Nanobody substitutions against a galactitol transporter subunit

The target is subunit IIB of a PTS galactitol transporter from an Actinomycetes bacterium.

Target sequence: MNTEKNRKKKILCSCGTGIASCSFISSEIEKLLAENGVDAEIIKCRMSDINDYCRKVDLIISTAQLPPSIDKTKISGIPFITGNNLEETKEEILKFFGK

Starting nanobody: DVQLVESGGGLVQPGGSLRLSCAASGDFINILLAGWYRQAPGKQRELVATIYIRGYTEYADSVKGRFTISRDNAKNTVYLQMNSLRPEDTAVYYCNAGVQISPEYMAEYWGQGTLVTVSS

Folding the sequences together gives this model.
């Protein structure tokens, strides 16, 4: 079995505002992962830094539209702020991790 | 497009009150979060207060108990009620907002600022 498939995955949480929405969203994601036994690292960045970080992560959760050149799996962070479609979003994140 | 316009700044004596307004206009779904930053001459811009669409708020320690952030969704307006003002509150106050422009994304907008001067 290839052990590289079991490496710790990384999530990039990116925010489009100067307000601390990334901290709120990342805290909610950490809680979701812990409740479901998922071991992943969460990295936060501003949208101005997205091109530097995108190659270093496995999943992007973002509240802002990403540049079209970004070729990564991405999930909108908006449901964490609004509460709308939040359970569907949580399921999508967990599915990425095989849960 | 979306614009944020601040108003309500002015000159006030120490101990006085002001209410800042930030009105959003343009083509958008909702204001998901908004906040106030301030910048005094020679200083870095600092976060003052944040409000989320679901009602969560956060405040800088320096303003807790004196400032209250609120929103009126019908008017697409965010307010900062500033009480017990001190000379150190003197700054240009900037509105900042995460405005939902599509079901999946929001964009960041800044106002041009409104001056608050607290002086005898």
């Amino acid at each position: 079995m290839n052990t590289e498939k079991n490496r710790k995955k990384k999530i990039l949480c990116s925010c489009g505002t100067g307000i601390a929405s990334c901290s709120f969203i990342s805290s909610e994601i950490e809680k979701l992962l812990a409740e479901n036994g998922v071991d992943a690292e969460i990295i936060k960045c501003r949208m101005s830094d997205i091109n530097d970080y995108c190659r270093k992560v496995d999943l992007i959760i973002s509240t802002a539209q990403l540049p079209p050149s970004i070729d990564k799996t991405k999930i909108s962070g908006i449901p964490f702020i609004t509460g709308n479609n939040l359970e569907e979003t949580k399921e999508e994140i967990l599915k990425f991790f095989g849960k | 497009d979306v614009q944020l316009v601040e108003s309500g700044g002015g000159l006030v004596q120490p101990g006085g009150s002001l209410r800042l307004s930030c009105a959003a206009s343009g083509d958008f779904i909702n204001i998901l979060l908004a906040g106030w930053y301030r910048q005094a001459p020679g200083k870095q811009r600092e976060l003052v207060a944040t409000i989320y669409i679901r009602g969560y708020t956060e405040y800088a320690d320096s303003v807790k108990g004196r400032f209250t952030i609120s929103r009126d969704n019908a008017k697409n307006t965010v307010y900062l009620q500033m009480n017990s003002l001190r000379p150190e509150d003197t700054a240009v106050y900037y509105c900042n907002a995460g405005v939902q422009i599509s079901p999946e994304y929001m964009a960041e907008y800044w106002g041009q600022g409104t001056l608050v001067t607290v002086s005898s």

The site includes the target's G16–I19 loop, helical residues A20, S21, F24, I78, I81 and T82, the T63–Q65 loop and strand residue S76. Below, residues belong to the binder unless marked as the target's, and numbering is sequential along each chain. All structures and binding effects here are computed, not measured in a laboratory.

Each trial modifies the best design so far, and only predicted improvements carry forward.

Q: Should the L33I, G35P variant bind worse than the starting design?

A: No, it is predicted to bind about the same. In CDR1, isoleucine rests on target S21 as the similarly sized leucine does, and position 35 makes no steady contact either way. Y52 loses its hydrogen bond to the target A20 backbone at no evident cost.

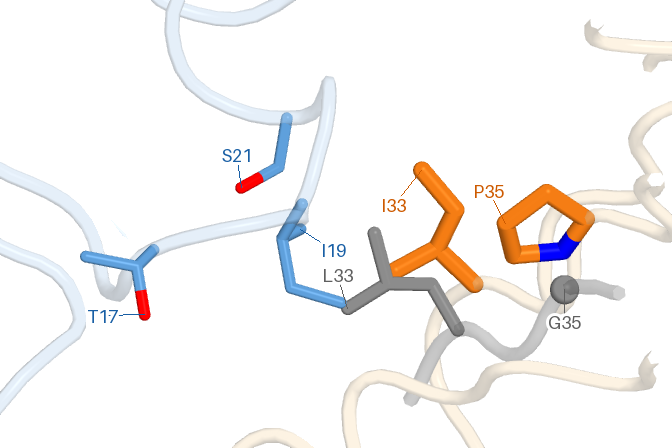
L33I and G35P near target T17, I19 and S21, with old side chains gray, new ones orange and target residues blue. Each close-up shows one of several predicted models, with close polar atoms joined by dashes; only those that persist from model to model count as bonds in the text.

Q: Would the G98I, E108D variant bind less well?

A: Yes, far less well by prediction. In CDR3, E108 originally lies against target G16 and T17 and hydrogen-bonds to the target G18 backbone, while G98 has no steady contact. The variant cannot be placed reliably, so crowding by isoleucine and aspartate's shorter reach are only possible causes.

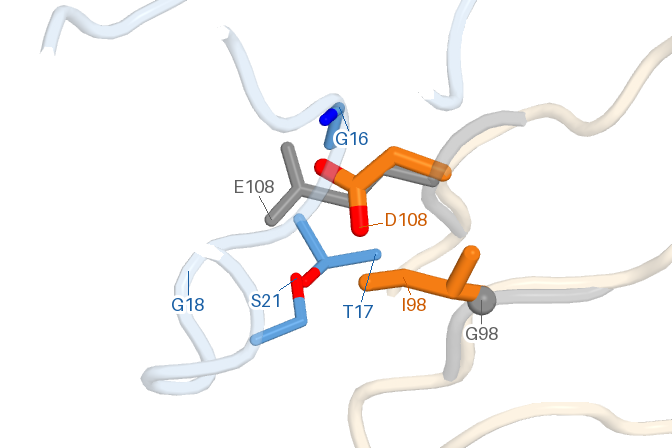
G98I and E108D, overlaid on the earlier pose, near target G16–G18 and S21.

Q: Verdict on G35A with N96T?

A: Neutral, as modelled. Position 35 still has no steady partner. T96 in CDR3 gains a contact with target I19, without apparent benefit.

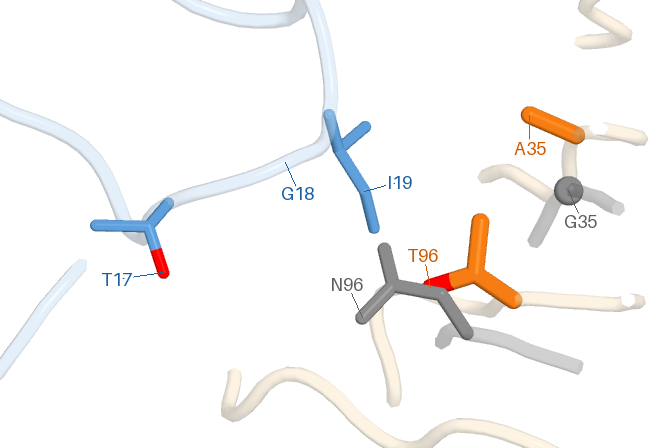
G35A and N96T near target T17–I19.

Q: Is Y105G, M106H, E108N an upgrade or a downgrade?

A: A large predicted downgrade. Three CDR3 contact residues change together: Y105 against target A64 and Q65, M106 against target T63, I78 and I81, and E108 at the target's G16–G18 stretch. Losing hydrophobic surface and negative charge plausibly hurts, but the variant's position is too uncertain to tell.

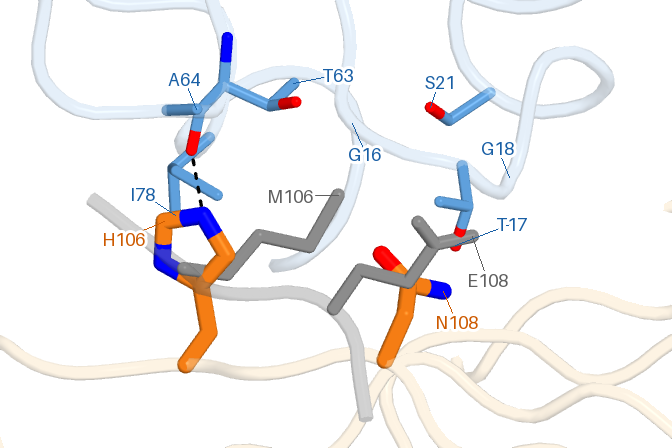
M106H and E108N near target G16–G18, T63 and I78.

Q: Is binding lost with Y52F, Y105R, E108R?

A: Yes, predicted binding declines sharply. F52 in CDR2 keeps tyrosine's packing without its hydrogen bonds. R105 bonds to target Q65 but leaves target A64, and R108 bonds to the backbone of target T17 instead of G18. E104 loses target S76, and M106 loses target I78 and I81, suggesting that the arginines unsettle CDR3.

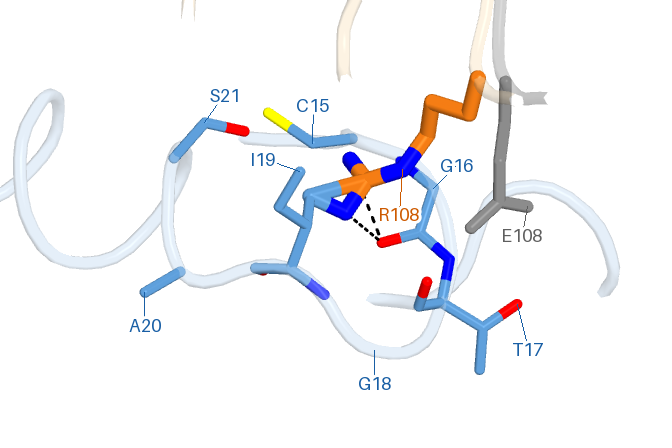
E108R near target C15–S21.

Q: Would Y52F with R54N be a gain or a loss?

A: Neither, by prediction. Lacking a hydroxyl, F52 gives up bonds to the backbone of target A20 and S21, but adds packing against target I81. The shorter N54 leaves target T82 and G83 and only grazes target F24 and I81. A gain and a loss may be cancelling.

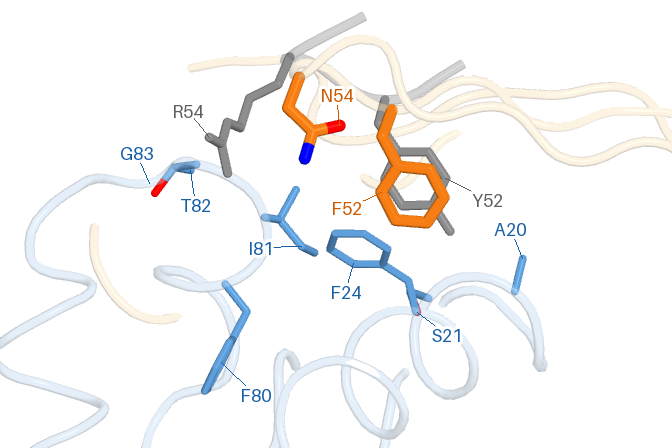
Y52F and R54N near target S21, F24 and I81–G83.

Q: Should L33R, Y52K bind worse than the best design so far?

A: Yes, it is expected to bind worse. R33 only brushes target T17 and S21, and K52 loses the ring's hold on target S21 and F24. Y56 also leaves target F24, and R54 leaves target T82. Flexible, charged side chains seem ill suited to this largely nonpolar patch.

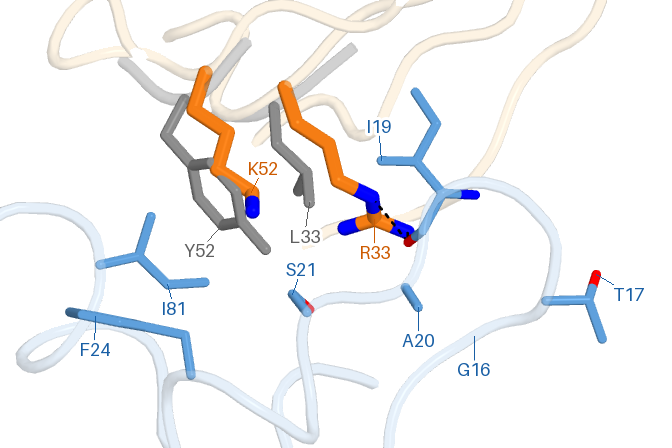
L33R and Y52K near target T17, S21 and F24.

Q: Would R54N, M106L bind less well?

A: Yes, less well in the model. L106 keeps its backbone bond to target T63 but loses target I78 and I81. N54 again makes only glancing contacts, and L32 leaves target T82. Branched leucine may lack methionine's reach, although R54N could share the blame.

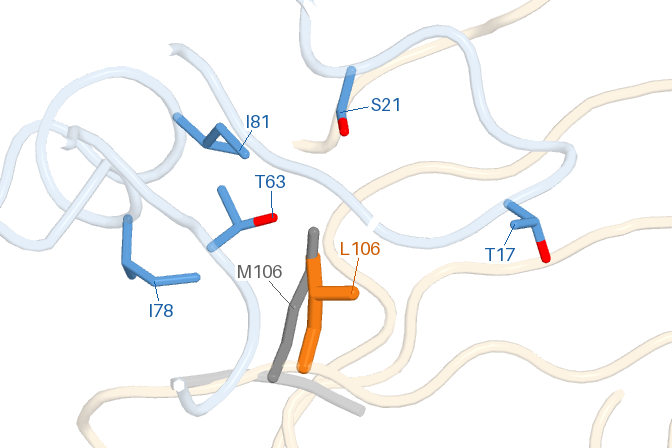
M106L near target T63, I78 and I81.

Q: Verdict on A34G with Y52F?

A: Beneficial by prediction, and both carry forward. F52 again trades hydrogen bonds for contact with target I81 while staying against target S21 and F24, a fitting place for a nonpolar ring. Position 34 in CDR1 has no steady contact before or after, so any contribution is probably indirect. Neither substitution is tested alone.

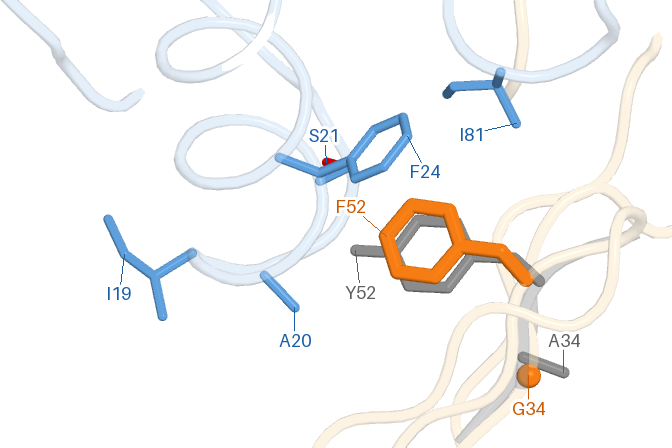
A34G and Y52F near target A20, S21, F24 and I81.

Q: Is I53L, Y56D, G98F an upgrade or a downgrade?

A: A steep computed downgrade. In CDR2, position 53 shifts from target I81 to T82, and D56 scarcely reaches tyrosine's former partner, target F24. F98 meets target S21 as F52 loses it, and L32 loses target I78 and T82. The added ring may displace its neighbours.

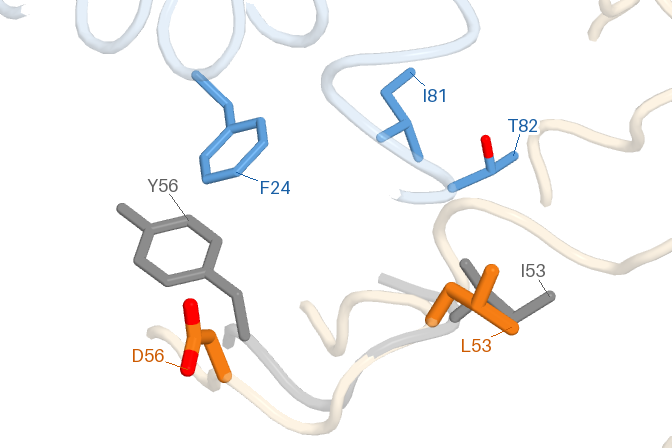
I53L and Y56D near target F24, I81 and T82.

Q: Is binding lost with Y56G, Y105D?

A: Yes, modelled binding declines. D105 retains target A64 and Q65, adding a hydrogen bond to the latter's backbone and a salt bridge with target K74. However, G56 has no side chain to cover target F24, and F52 leaves target I81. Lost packing may outweigh the new polar contacts.

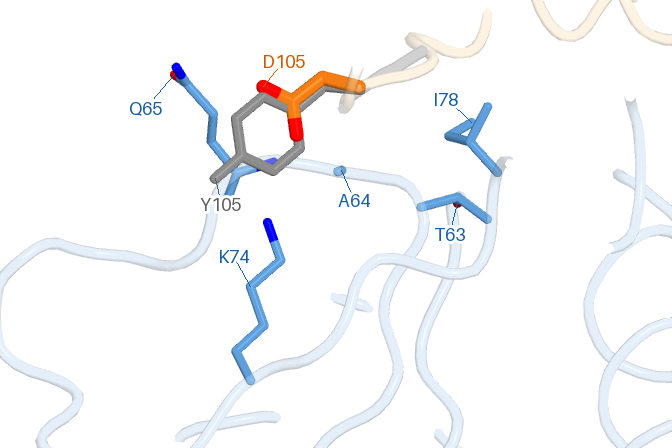
Y105D near target A64, Q65 and K74.

Q: Would R54N with Y105E be a gain or a loss?

A: A predicted loss. In the best design so far, R54 bonds to the backbone of target F80 and I81 and lies against target T82, whereas N54 merely skims the surface. E105 bonds to the target Q65 backbone but leaves target A64. E104 loses target S76 and M106 loses target I78, so both loops appear to loosen.

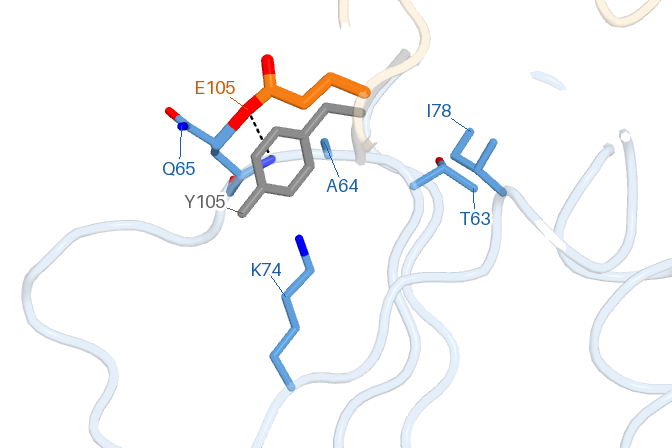
Y105E near target A64, Q65 and K74.

Q: Should F52G, Y105R bind worse than the best design so far?

A: Yes, far worse by prediction. Glycine removes the ring spanning target S21, F24 and I81, and a new contact between L33 and target I81 apparently cannot compensate. R105 hydrogen-bonds to target Q65 without tyrosine's packing, and E104 again loses target S76.

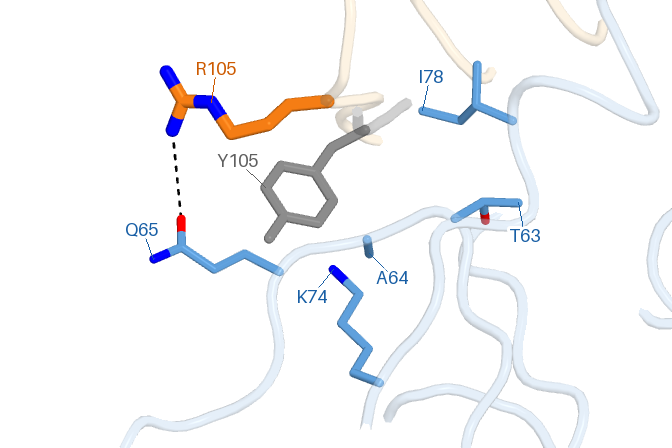
Y105R near target A64 and Q65.

Q: Would L32I, R54K, P103G bind less well?

A: Yes, less well as computed. L32 in CDR1 touches target I78, I81 and T82, but I32 keeps only target I81. K54 retains target T82 without arginine's hydrogen bonds, and G103 loses proline's faint contact with target I78. Despite added contacts by I53 and Y105, M106 loses target I81, suggesting poorer coverage of this hydrophobic patch.

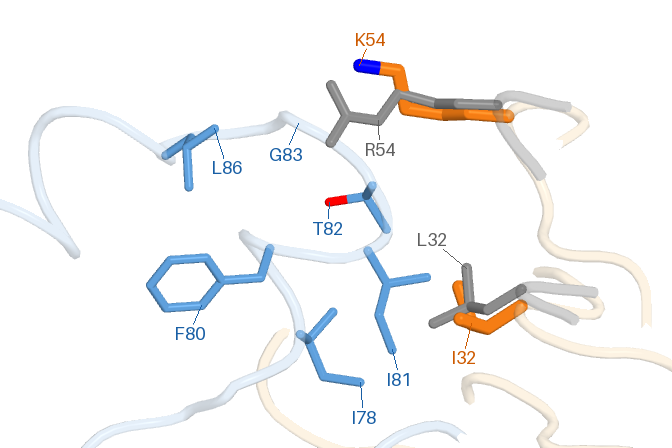
L32I and R54K near target I78 and F80–G83.

Q: Verdict on L32I, G98R, E104D?

A: Strongly detrimental by prediction. No dependable arrangement emerges to show what becomes of L32's packing or E104's bond to target S76. G98 sits just within reach of target T17, and every trial enlarging it fares much worse. Space there may be tight, though other substitutions always accompany the change.

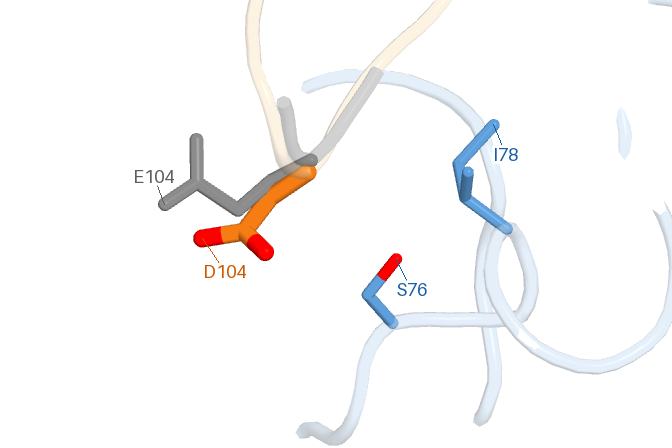
E104D near target S76 and I78.

Q: Is Y56S, Q100K, E108D an upgrade or a downgrade?

A: A predicted downgrade. Small S56 hardly meets target F24, and K100 in CDR3 loses glutamine's light contact with target I78 and T82. D108 still engages the loop, bonding to the backbone of target T17 and G18. Some contacts form elsewhere, but F52 loses target I81 and M106 loses target I78, so weaker hydrophobic packing may be responsible.

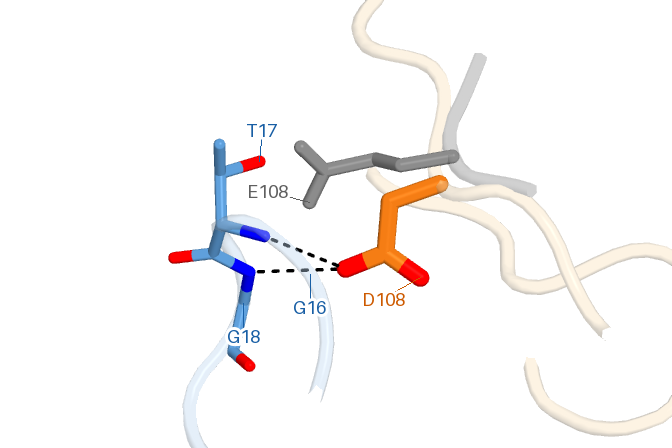
E108D near target G16–G18.

Q: Is binding lost with I101K, E104D?

A: No, predicted binding improves, and both carry forward. Position 101 in CDR3 has no steady contact either way, and D104 keeps the bond to target S76, which uses the binder's backbone. The contacts do not explain the gain.

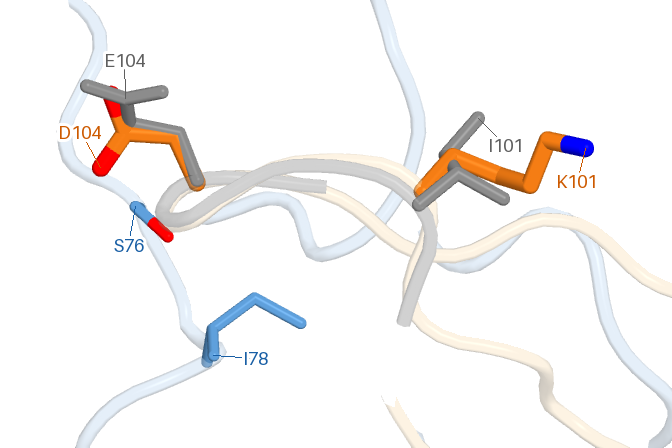
I101K and E104D near target S76 and I78.

Q: Would N30E, Y56R, Q100P be a gain or a loss?

A: A computed gain, and all three are kept. R56 lies against target F24 as tyrosine does, and its flat, charged tip can suit an aromatic face. E30 in CDR1 and P100 make no steady contact, though proline may stiffen CDR3. Framework residues L47 and W110 gain contacts with target A20 and T17 respectively. E108 trades packing on target T17 for a bond to the target G16 backbone, and L32 leaves target I81. No single substitution can be credited.

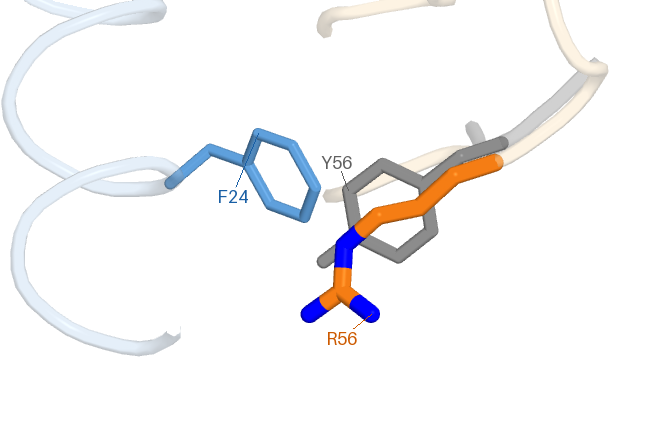
Y56R near target F24.

The overall best design carries N30E, A34G, Y52F, Y56R, Q100P, I101K and E104D, and is predicted to bind far better than the start.

Final sequence: DVQLVESGGGLVQPGGSLRLSCAASGDFIEILLGGWYRQAPGKQRELVATIFIRGRTEYADSVKGRFTISRDNAKNTVYLQMNSLRPEDTAVYYCNAGVPKSPDYMAEYWGQGTLVTVSS

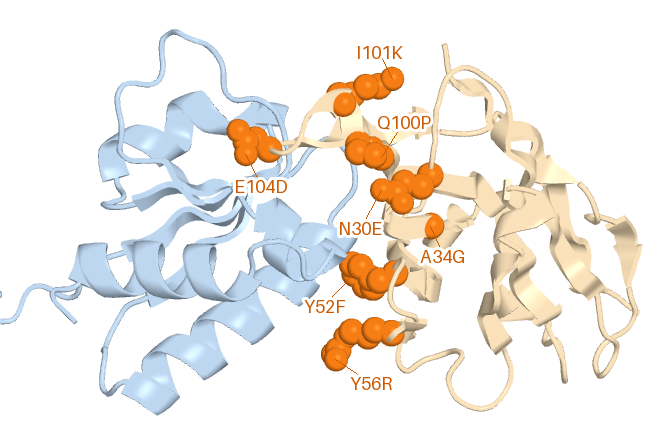
The final complex, with the target pale blue, the binder pale orange and side chains changed from the start as orange spheres.

The predictions favor thorough coverage of target F24, I78 and I81: leucine at 32, an aromatic ring at 52, isoleucine at 53, methionine at 106, and a large side chain such as tyrosine or arginine at 56. Around these, they favor R54 reaching target T82, Y105 against target A64 and Q65, D104's backbone at target S76, and E108 bonding to the backbone of the target's G16–G18 stretch.

They disfavor bulk at 98, lysine or glycine at 52, small residues at 56, and exchanging Y105 for a charged residue, even one that adds hydrogen bonds. Because the substitutions come in groups, each preference remains an inference.